The target was sarcosine oxidase subunit gamma from Hyphomicrobiales.

Target sequence: MAENAKKPSEGLEPSEGLTPPERRTPLALRQSVEGAPGTLRLAETPFAGKFILRLDPARGGEAFREAAGLDLPAAPLMSVVNGERVVFWLGPDEFLLLVPEAEAAAFAEGVEKGLAGEHHQLVDVSDYYTAIEISGRKAREALMKLTTLDLHPRGFPVGCVAGSNFARAQGWLWLEHGEEETARFRLYVRWSMADYLWCVLADAGREWGVPEQIPAADETFLTESVHSKKA

Starting nanobody, numbered sequentially along the chain: EVQLVESGGGLVQPGGSLTLSCAASGFTVSDYIMAWYRQAPGKKRELVAAILEDGILEYMDSVKGRFTISRDNAKNSVYLQMNSLRAEDTAVYYCARVNLGPRATISWGQGTLVTVSS

Predicted starting complex, target first:
Amino acid sequence: MAENAKKPSEGLEPSEGLTPPERRTPLALRQSVEGAPGTLRLAETPFAGKFILRLDPARGGEAFREAAGLDLPAAPLMSVVNGERVVFWLGPDEFLLLVPEAEAAAFAEGVEKGLAGEHHQLVDVSDYYTAIEISGRKAREALMKLTTLDLHPRGFPVGCVAGSNFARAQGWLWLEHGEEETARFRLYVRWSMADYLWCVLADAGREWGVPEQIPAADETFLTESVHSKKA
Amino acid sequence: EVQLVESGGGLVQPGGSLTLSCAASGFTVSDYIMAWYRQAPGKKRELVAAILEDGILEYMDSVKGRFTISRDNAKNSVYLQMNSLRAEDTAVYYCARVNLGPRATISWGQGTLVTVSS
Repeated sequence: MAENAKKPSEGLEPSEGLTPPERRTPLALRQSVEGAPGTLRLAETPFAGKFILRLDPARGGEAFREAAGLDLPAAPLMSVVNGERVVFWLGPDEFLLLVPEAEAAAFAEGVEKGLAGEHHQLVDVSDYYTAIEISGRKAREALMKLTTLDLHPRGFPVGCVAGSNFARAQGWLWLEHGEEETARFRLYVRWSMADYLWCVLADAGREWGVPEQIPAADETFLTESVHSKKA
Repeated sequence: EVQLVESGGGLVQPGGSLTLSCAASGFTVSDYIMAWYRQAPGKKRELVAAILEDGILEYMDSVKGRFTISRDNAKNSVYLQMNSLRAEDTAVYYCARVNLGPRATISWGQGTLVTVSS
């Protein structure tokens, strides 16, 4: 059954002219939404090369830096940024690598070659995750309605990344900019949960005027028991 | 010990149909993302369809409405029904078990060739 084939019909394609054939995320037809000015904005930041690297940083970290052009994070909850390349600490030997989609193939090839002498694993997860940008003066407050993470600036500063549940969705939350008055977060979630989380984030922002977002009409997106019967 | 064995590939004319099968052993298919990838000559391997642990289905845009992924938990097998085949569907098709974490991995089968030609 092609349940996901109907997700694009819930979002509006704003293009007037030609609609080129493109790879699309579950959120591709969702336009950004915002409440009262500066309070809360949601937008998708789709398409990036996303790779999970397993590597012992004490043994292979220098080879990685030479191949990738940036260091692995040295401690829990850290990210490292160089230009548009980002690395998140996921565990002692596990990292999420984020690069622009246009350079993803070359980046992955270079890392594989540079780490050829090291025990490692590089897994392309690009097609399994997308990112929602959550920004504004109420970004922390909106997220706190959904997660048990301590998002107070003292406990979650710029550059911090942590995995958690956000309502029913697991994700990796990253604070890219801002600490006190306004913030810009990116929340990396699996494609299967992206539309659900979009709608829940919008609902969390209703008190600041964020427009209601209607869930996609794909009911398999919302219930686990139905899915086992469609195999 | 993890094994994925694809079958059902072959030569088919444009507009035709094929069913690919993937017999899995060493794990339970419903515990993982199960996916079909394909690789055409000179191209990178690309995701075609996936069935997630919870049964959610995902498809690349060019195959939506033509391909259907399914699984049979009793037979520990995954299938790809391919209808309305086109020349651009010609590729080696791989069954994959995807584990997104912790310790993310993709395990591959040996592949089965699908050729769509007049």

All structures and binding changes described here were computed, not measured.

Engineered into the starting nanobody, E58->R in CDR2 was predicted to loosen binding. The substitution reversed a charge, but neither version could be placed reliably on the target, so no contact explained the loss.

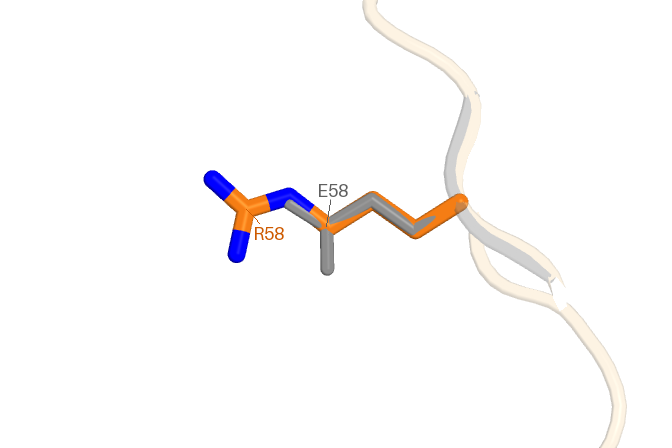
E58->R is shown with the old binder overlaid on the new pose, the old side chain gray and the new one orange; target residues, blue in close-ups, are too distant to appear. Only one of the repeated predictions is pictured each time, with dashes for its possible hydrogen bonds; the text goes by what most predictions agree on, which may be fewer bonds.

The computed effect of L57->T/E58->L on binding was unfavorable. These CDR2 substitutions moved a leucine along by one position and removed a negative charge, and the binding mode remained uncertain.

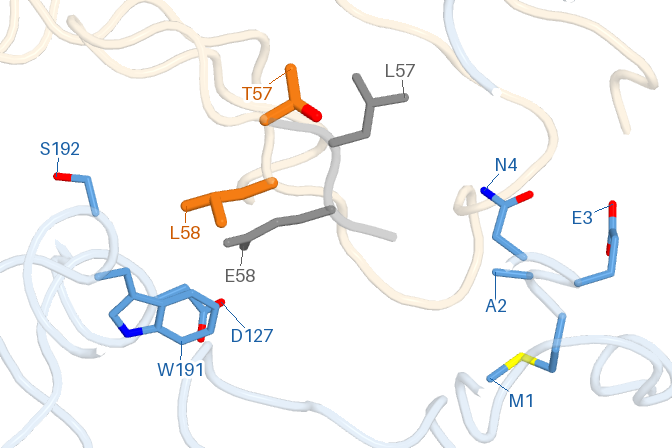
L57->T/E58->L is shown with target residues including D127, W191 and S192.

The I56->S/R103->D variant was predicted to lose affinity. It put a small polar residue in CDR2 and reversed a charge in CDR3, again without a dependable structure to interpret.

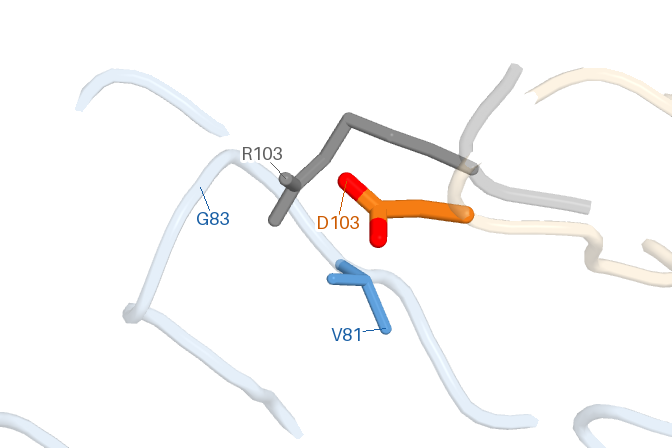
R103->D is shown near target V81 and G83, with the old binder overlaid on the new pose.

For Y59->V/L100->P, the model expected binding to fall. CDR2 lost an aromatic ring and CDR3 gained a backbone-restricting proline. Either could have been responsible, and the placement stayed unresolved.

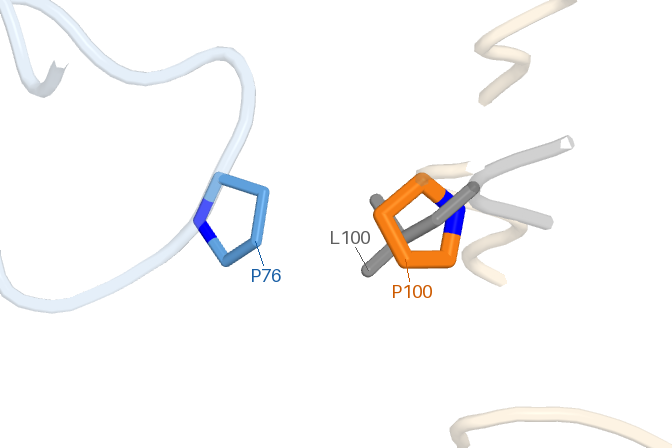
L100->P is shown near target P76, with the old binder overlaid on the new pose.

For predicted binding, I56->Q/I106->R was detrimental. Isoleucines in CDR2 and CDR3 gave way to polar and charged side chains, with no trustworthy contacts to compare.

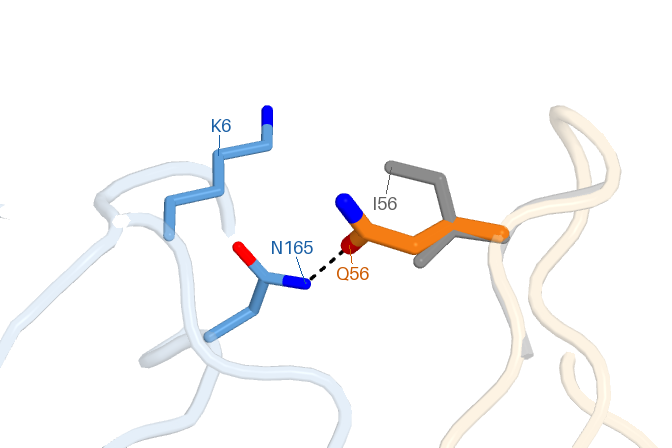
I56->Q is shown near target K6 and N165, with the old binder overlaid on the new pose.

Introduced into CDR3, L100->Y/R103->S weakened modelled binding. The pair added a bulky ring and removed a positive charge without settling the pose. The starting sequence remained the best design so far.

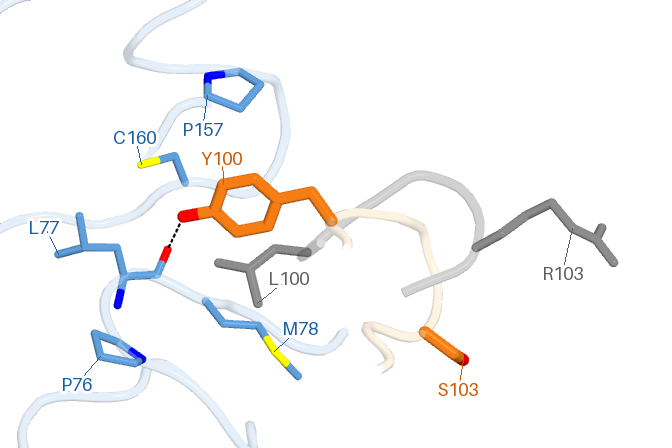
L100->Y/R103->S is shown with target P76, L77, M78, P157 and C160, with the old binder overlaid on the new pose.

The predicted effect of P102->D/A104->R was unfavorable. CDR3 exchanged a rigid proline and a small alanine for charged residues, but the complex was too uncertain to reveal which mattered.

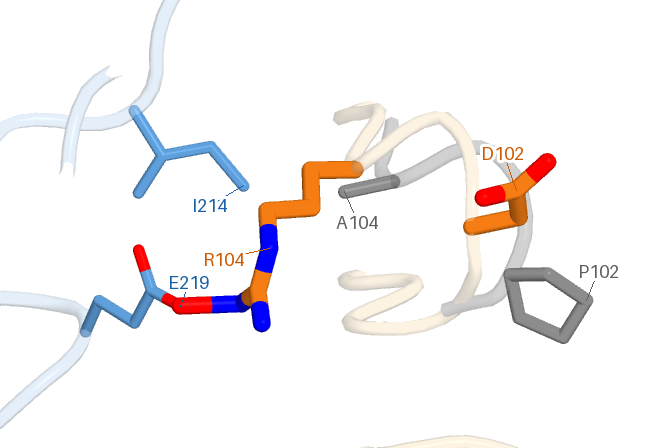
P102->D/A104->R is shown near target I214 and E219, with the old binder overlaid on the new pose.

The T105->D variant was predicted to gain affinity and became the best design so far. The nanobody now had a credible pose, in which D105 of CDR3 just grazed target Q121. So light a contact did not explain the gain; the aspartate may instead have influenced the shape of the loop.

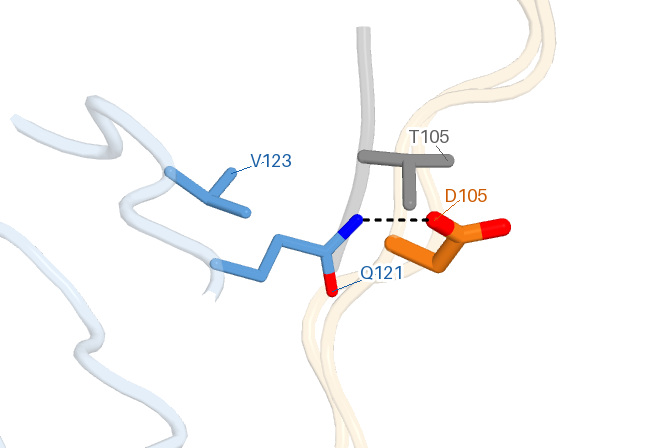
T105->D is shown with target Q121 and V123.

For R103->F in CDR3, the model expected binding to fall, and the arginine was kept. Binder R103 had rested against target R54 despite their shared positive charge. Phenylalanine preserved that packing without the repulsion, and the pose shifted to bring binder D61 against target R23. These apparently helpful changes left the loss unexplained.

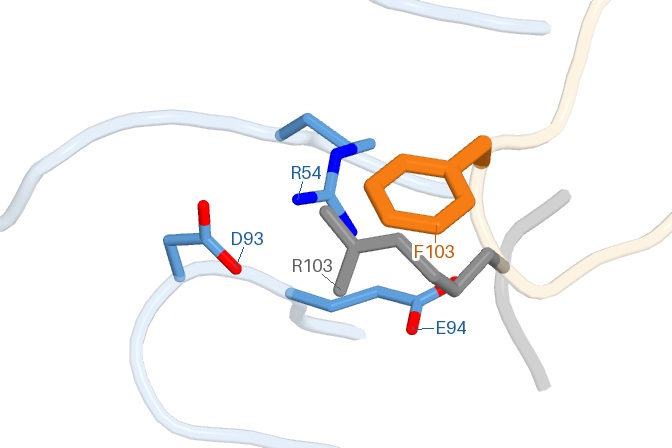
R103->F is shown with target R54, D93 and E94.

For predicted binding, L52->E/I56->E in CDR2 was strongly beneficial, and both substitutions were carried forward. Binder L52 had only brushed target W191 and S192, whereas E52 formed a salt bridge with target R190 and a hydrogen bond to S192. Binder position 56 moved from target L222 to S192. As the nanobody resettled, its framework L47 met target Y128, and its R103 gained a backbone hydrogen bond to target E94. Giving the target's arginine an acidic partner was a plausible cause of the gain, although this step did not separate the two substitutions.

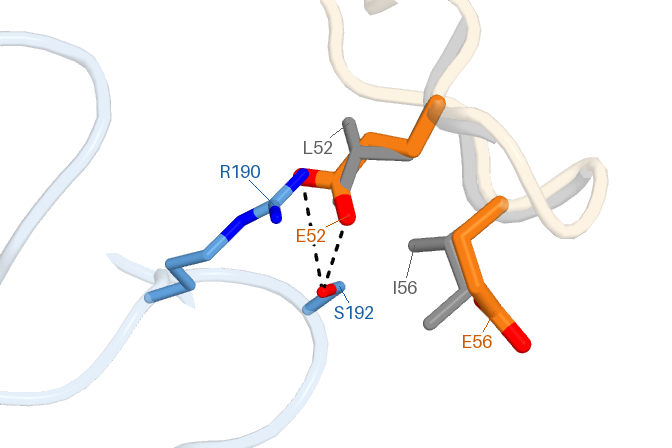
L52->E/I56->E is shown with target R190 and S192, with the old binder overlaid on the new pose.

Engineered into the best design so far, E52->L/D105->S greatly loosened predicted binding and was dropped. In a shifted pose, binder L52 lay against target S192 but could make neither the glutamate's hydrogen bond to it nor the salt bridge with target R190. In CDR3, D105 had by now packed against and hydrogen-bonded to target Q121, while serine only skimmed target R54, Q121 and V123. The result suggested that these polar contacts mattered, without showing how much each contributed.

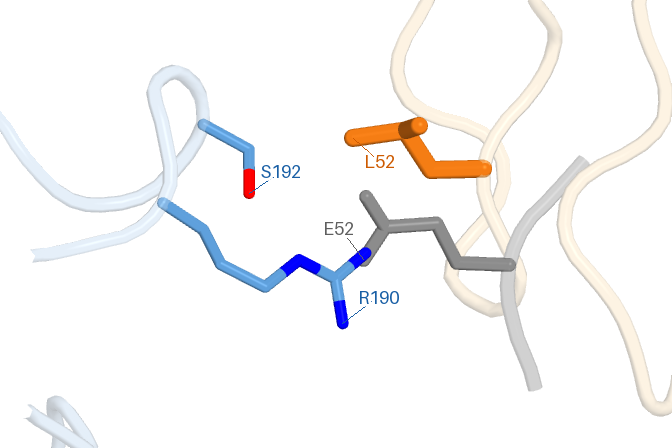
E52->L is shown with target R190 and S192.

The computed effect of E52->D/L100->I on binding was favorable, and both were retained. The pose adjusted, and the shorter acid in CDR2 kept the hydrogen bond to target S192 and packed against W191, though it lacked the R190 salt bridge in this structure. In CDR3, I100 sat among the same target residues as the leucine had (V125, Y128, Y129 and R190) and added a backbone hydrogen bond to Y129. The shorter acid, the beta-branched isoleucine or both may have allowed a closer fit.

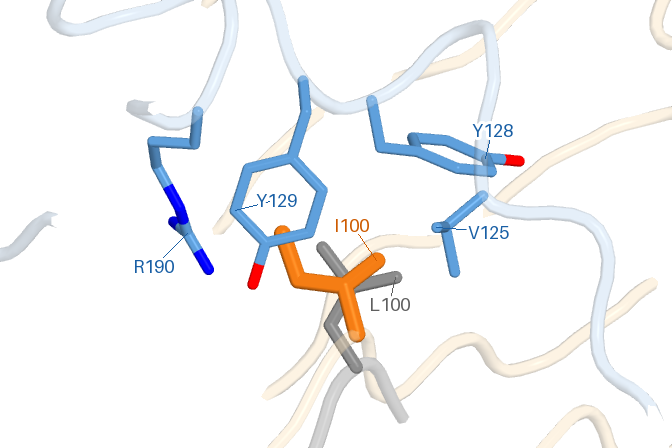
L100->I is shown with target V125, Y128, Y129 and R190.

The E56->D/E58->R variant was predicted to gain affinity and became the best design so far. Both positions lay in CDR2, and either acid at 56 rested on target S192. Binder E58 had packed against target W191 but sat near the like-charged D127. Arginine kept the W191 contact, reached target P26, and donated hydrogen bonds to the backbone of target R24 and D127. With the accompanying shift, binder L57 gained a backbone hydrogen bond to target W191.

Replacing repulsion with hydrogen bonds offered a likely explanation, though D56 may also have contributed. E58->R alone had lowered predicted binding in the starting nanobody, so any benefit apparently depended on the rest of the interface holding the arginine in place.

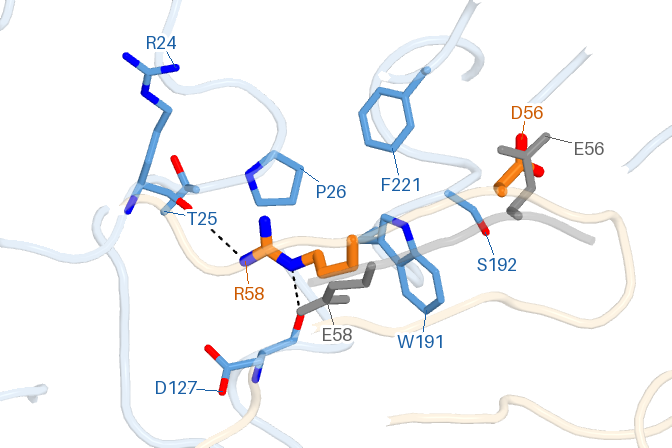
E56->D/E58->R is shown with target residues including R24, P26, D127, W191 and S192.

For R58->F/G101->A, the model expected binding to fall, and neither was kept. Phenylalanine in CDR2 lay against target D127 and W191 but could not supply the arginine's hydrogen bonds. In CDR3, G101 had made no consistent contact, and alanine only just reached target Y129. The pose moved, and binder I100 lost its backbone hydrogen bond to that tyrosine. A new salt bridge from binder R103 to target D93 apparently did not compensate.

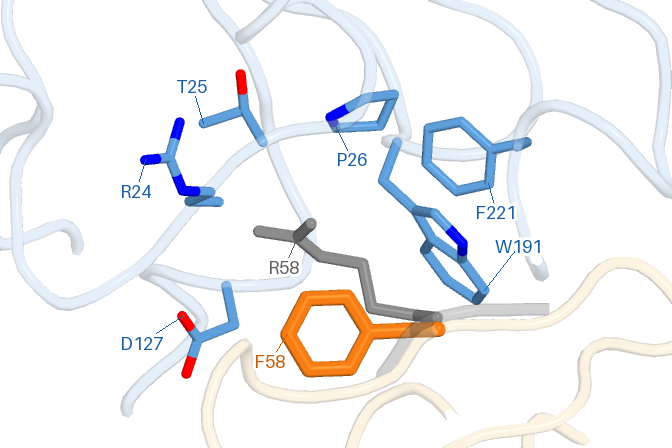
R58->F is shown with target residues including R24, P26, D127 and W191.

For predicted binding, R103->S in CDR3 was detrimental, so the arginine stayed. Serine preserved the backbone hydrogen bond to target E94, and the local contacts did not account for the decline. Over in CDR2, however, L57 lost its backbone hydrogen bond to target W191, hinting at an indirect effect on how the nanobody sat.

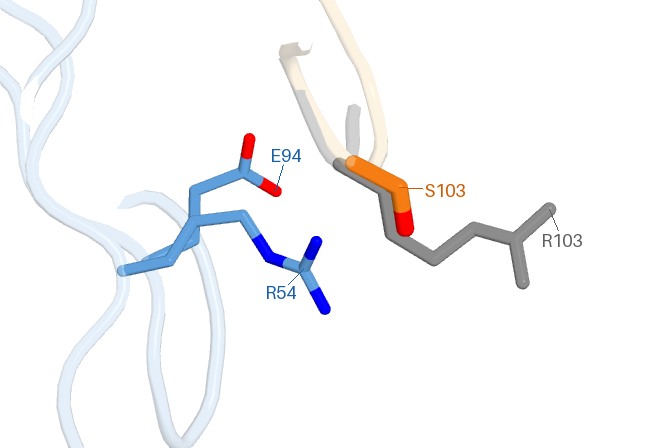
R103->S is shown with target R54 and E94.

The best design overall carried L52->D/I56->D/E58->R/L100->I/T105->D. Its predicted binding was far better than that of the starting nanobody, and its interface was modelled with confidence.

Final sequence: EVQLVESGGGLVQPGGSLTLSCAASGFTVSDYIMAWYRQAPGKKRELVAAIDEDGDLRYMDSVKGRFTISRDNAKNSVYLQMNSLRAEDTAVYYCARVNIGPRADISWGQGTLVTVSS

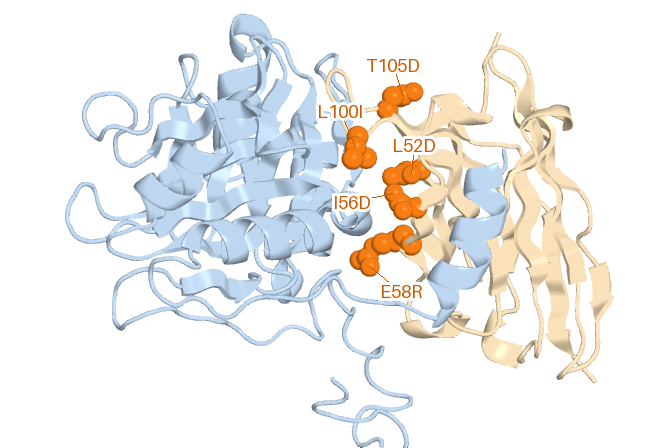
The whole final complex is shown with the target pale blue, the binder pale orange and the side chains that differ from the start as orange spheres.

Against this target, the predictions favored an acidic CDR2 facing target R190 and S192. In the final complex, binder D52 and E53 both formed salt bridges with that arginine, while D52 hydrogen-bonded to the serine and D56 leaned on it. In this setting, binder position 58 was best served by arginine, which could lie against target W191 while hydrogen-bonding to the backbone of target R24 and D127. Binder L57 supported it by contacting target W191 and F221.

The favored interface also surrounded target Y128 with nonpolar side chains from binder I33, L47, V98 and I100, plus a hydrogen bond from binder Y37. Further along CDR3, R103 and A104 made backbone hydrogen bonds to target E94, A104 and I106 covered target V123, and aspartate at 105 hydrogen-bonded to target Q121.

The predictions argued against replacing binder R103 with phenylalanine or serine, even though its charge had looked poorly placed at one stage. They also disfavored designs with leucine at binder position 52, phenylalanine at 58, alanine at 101 or serine at 105, although each of these was compared only alongside a second substitution.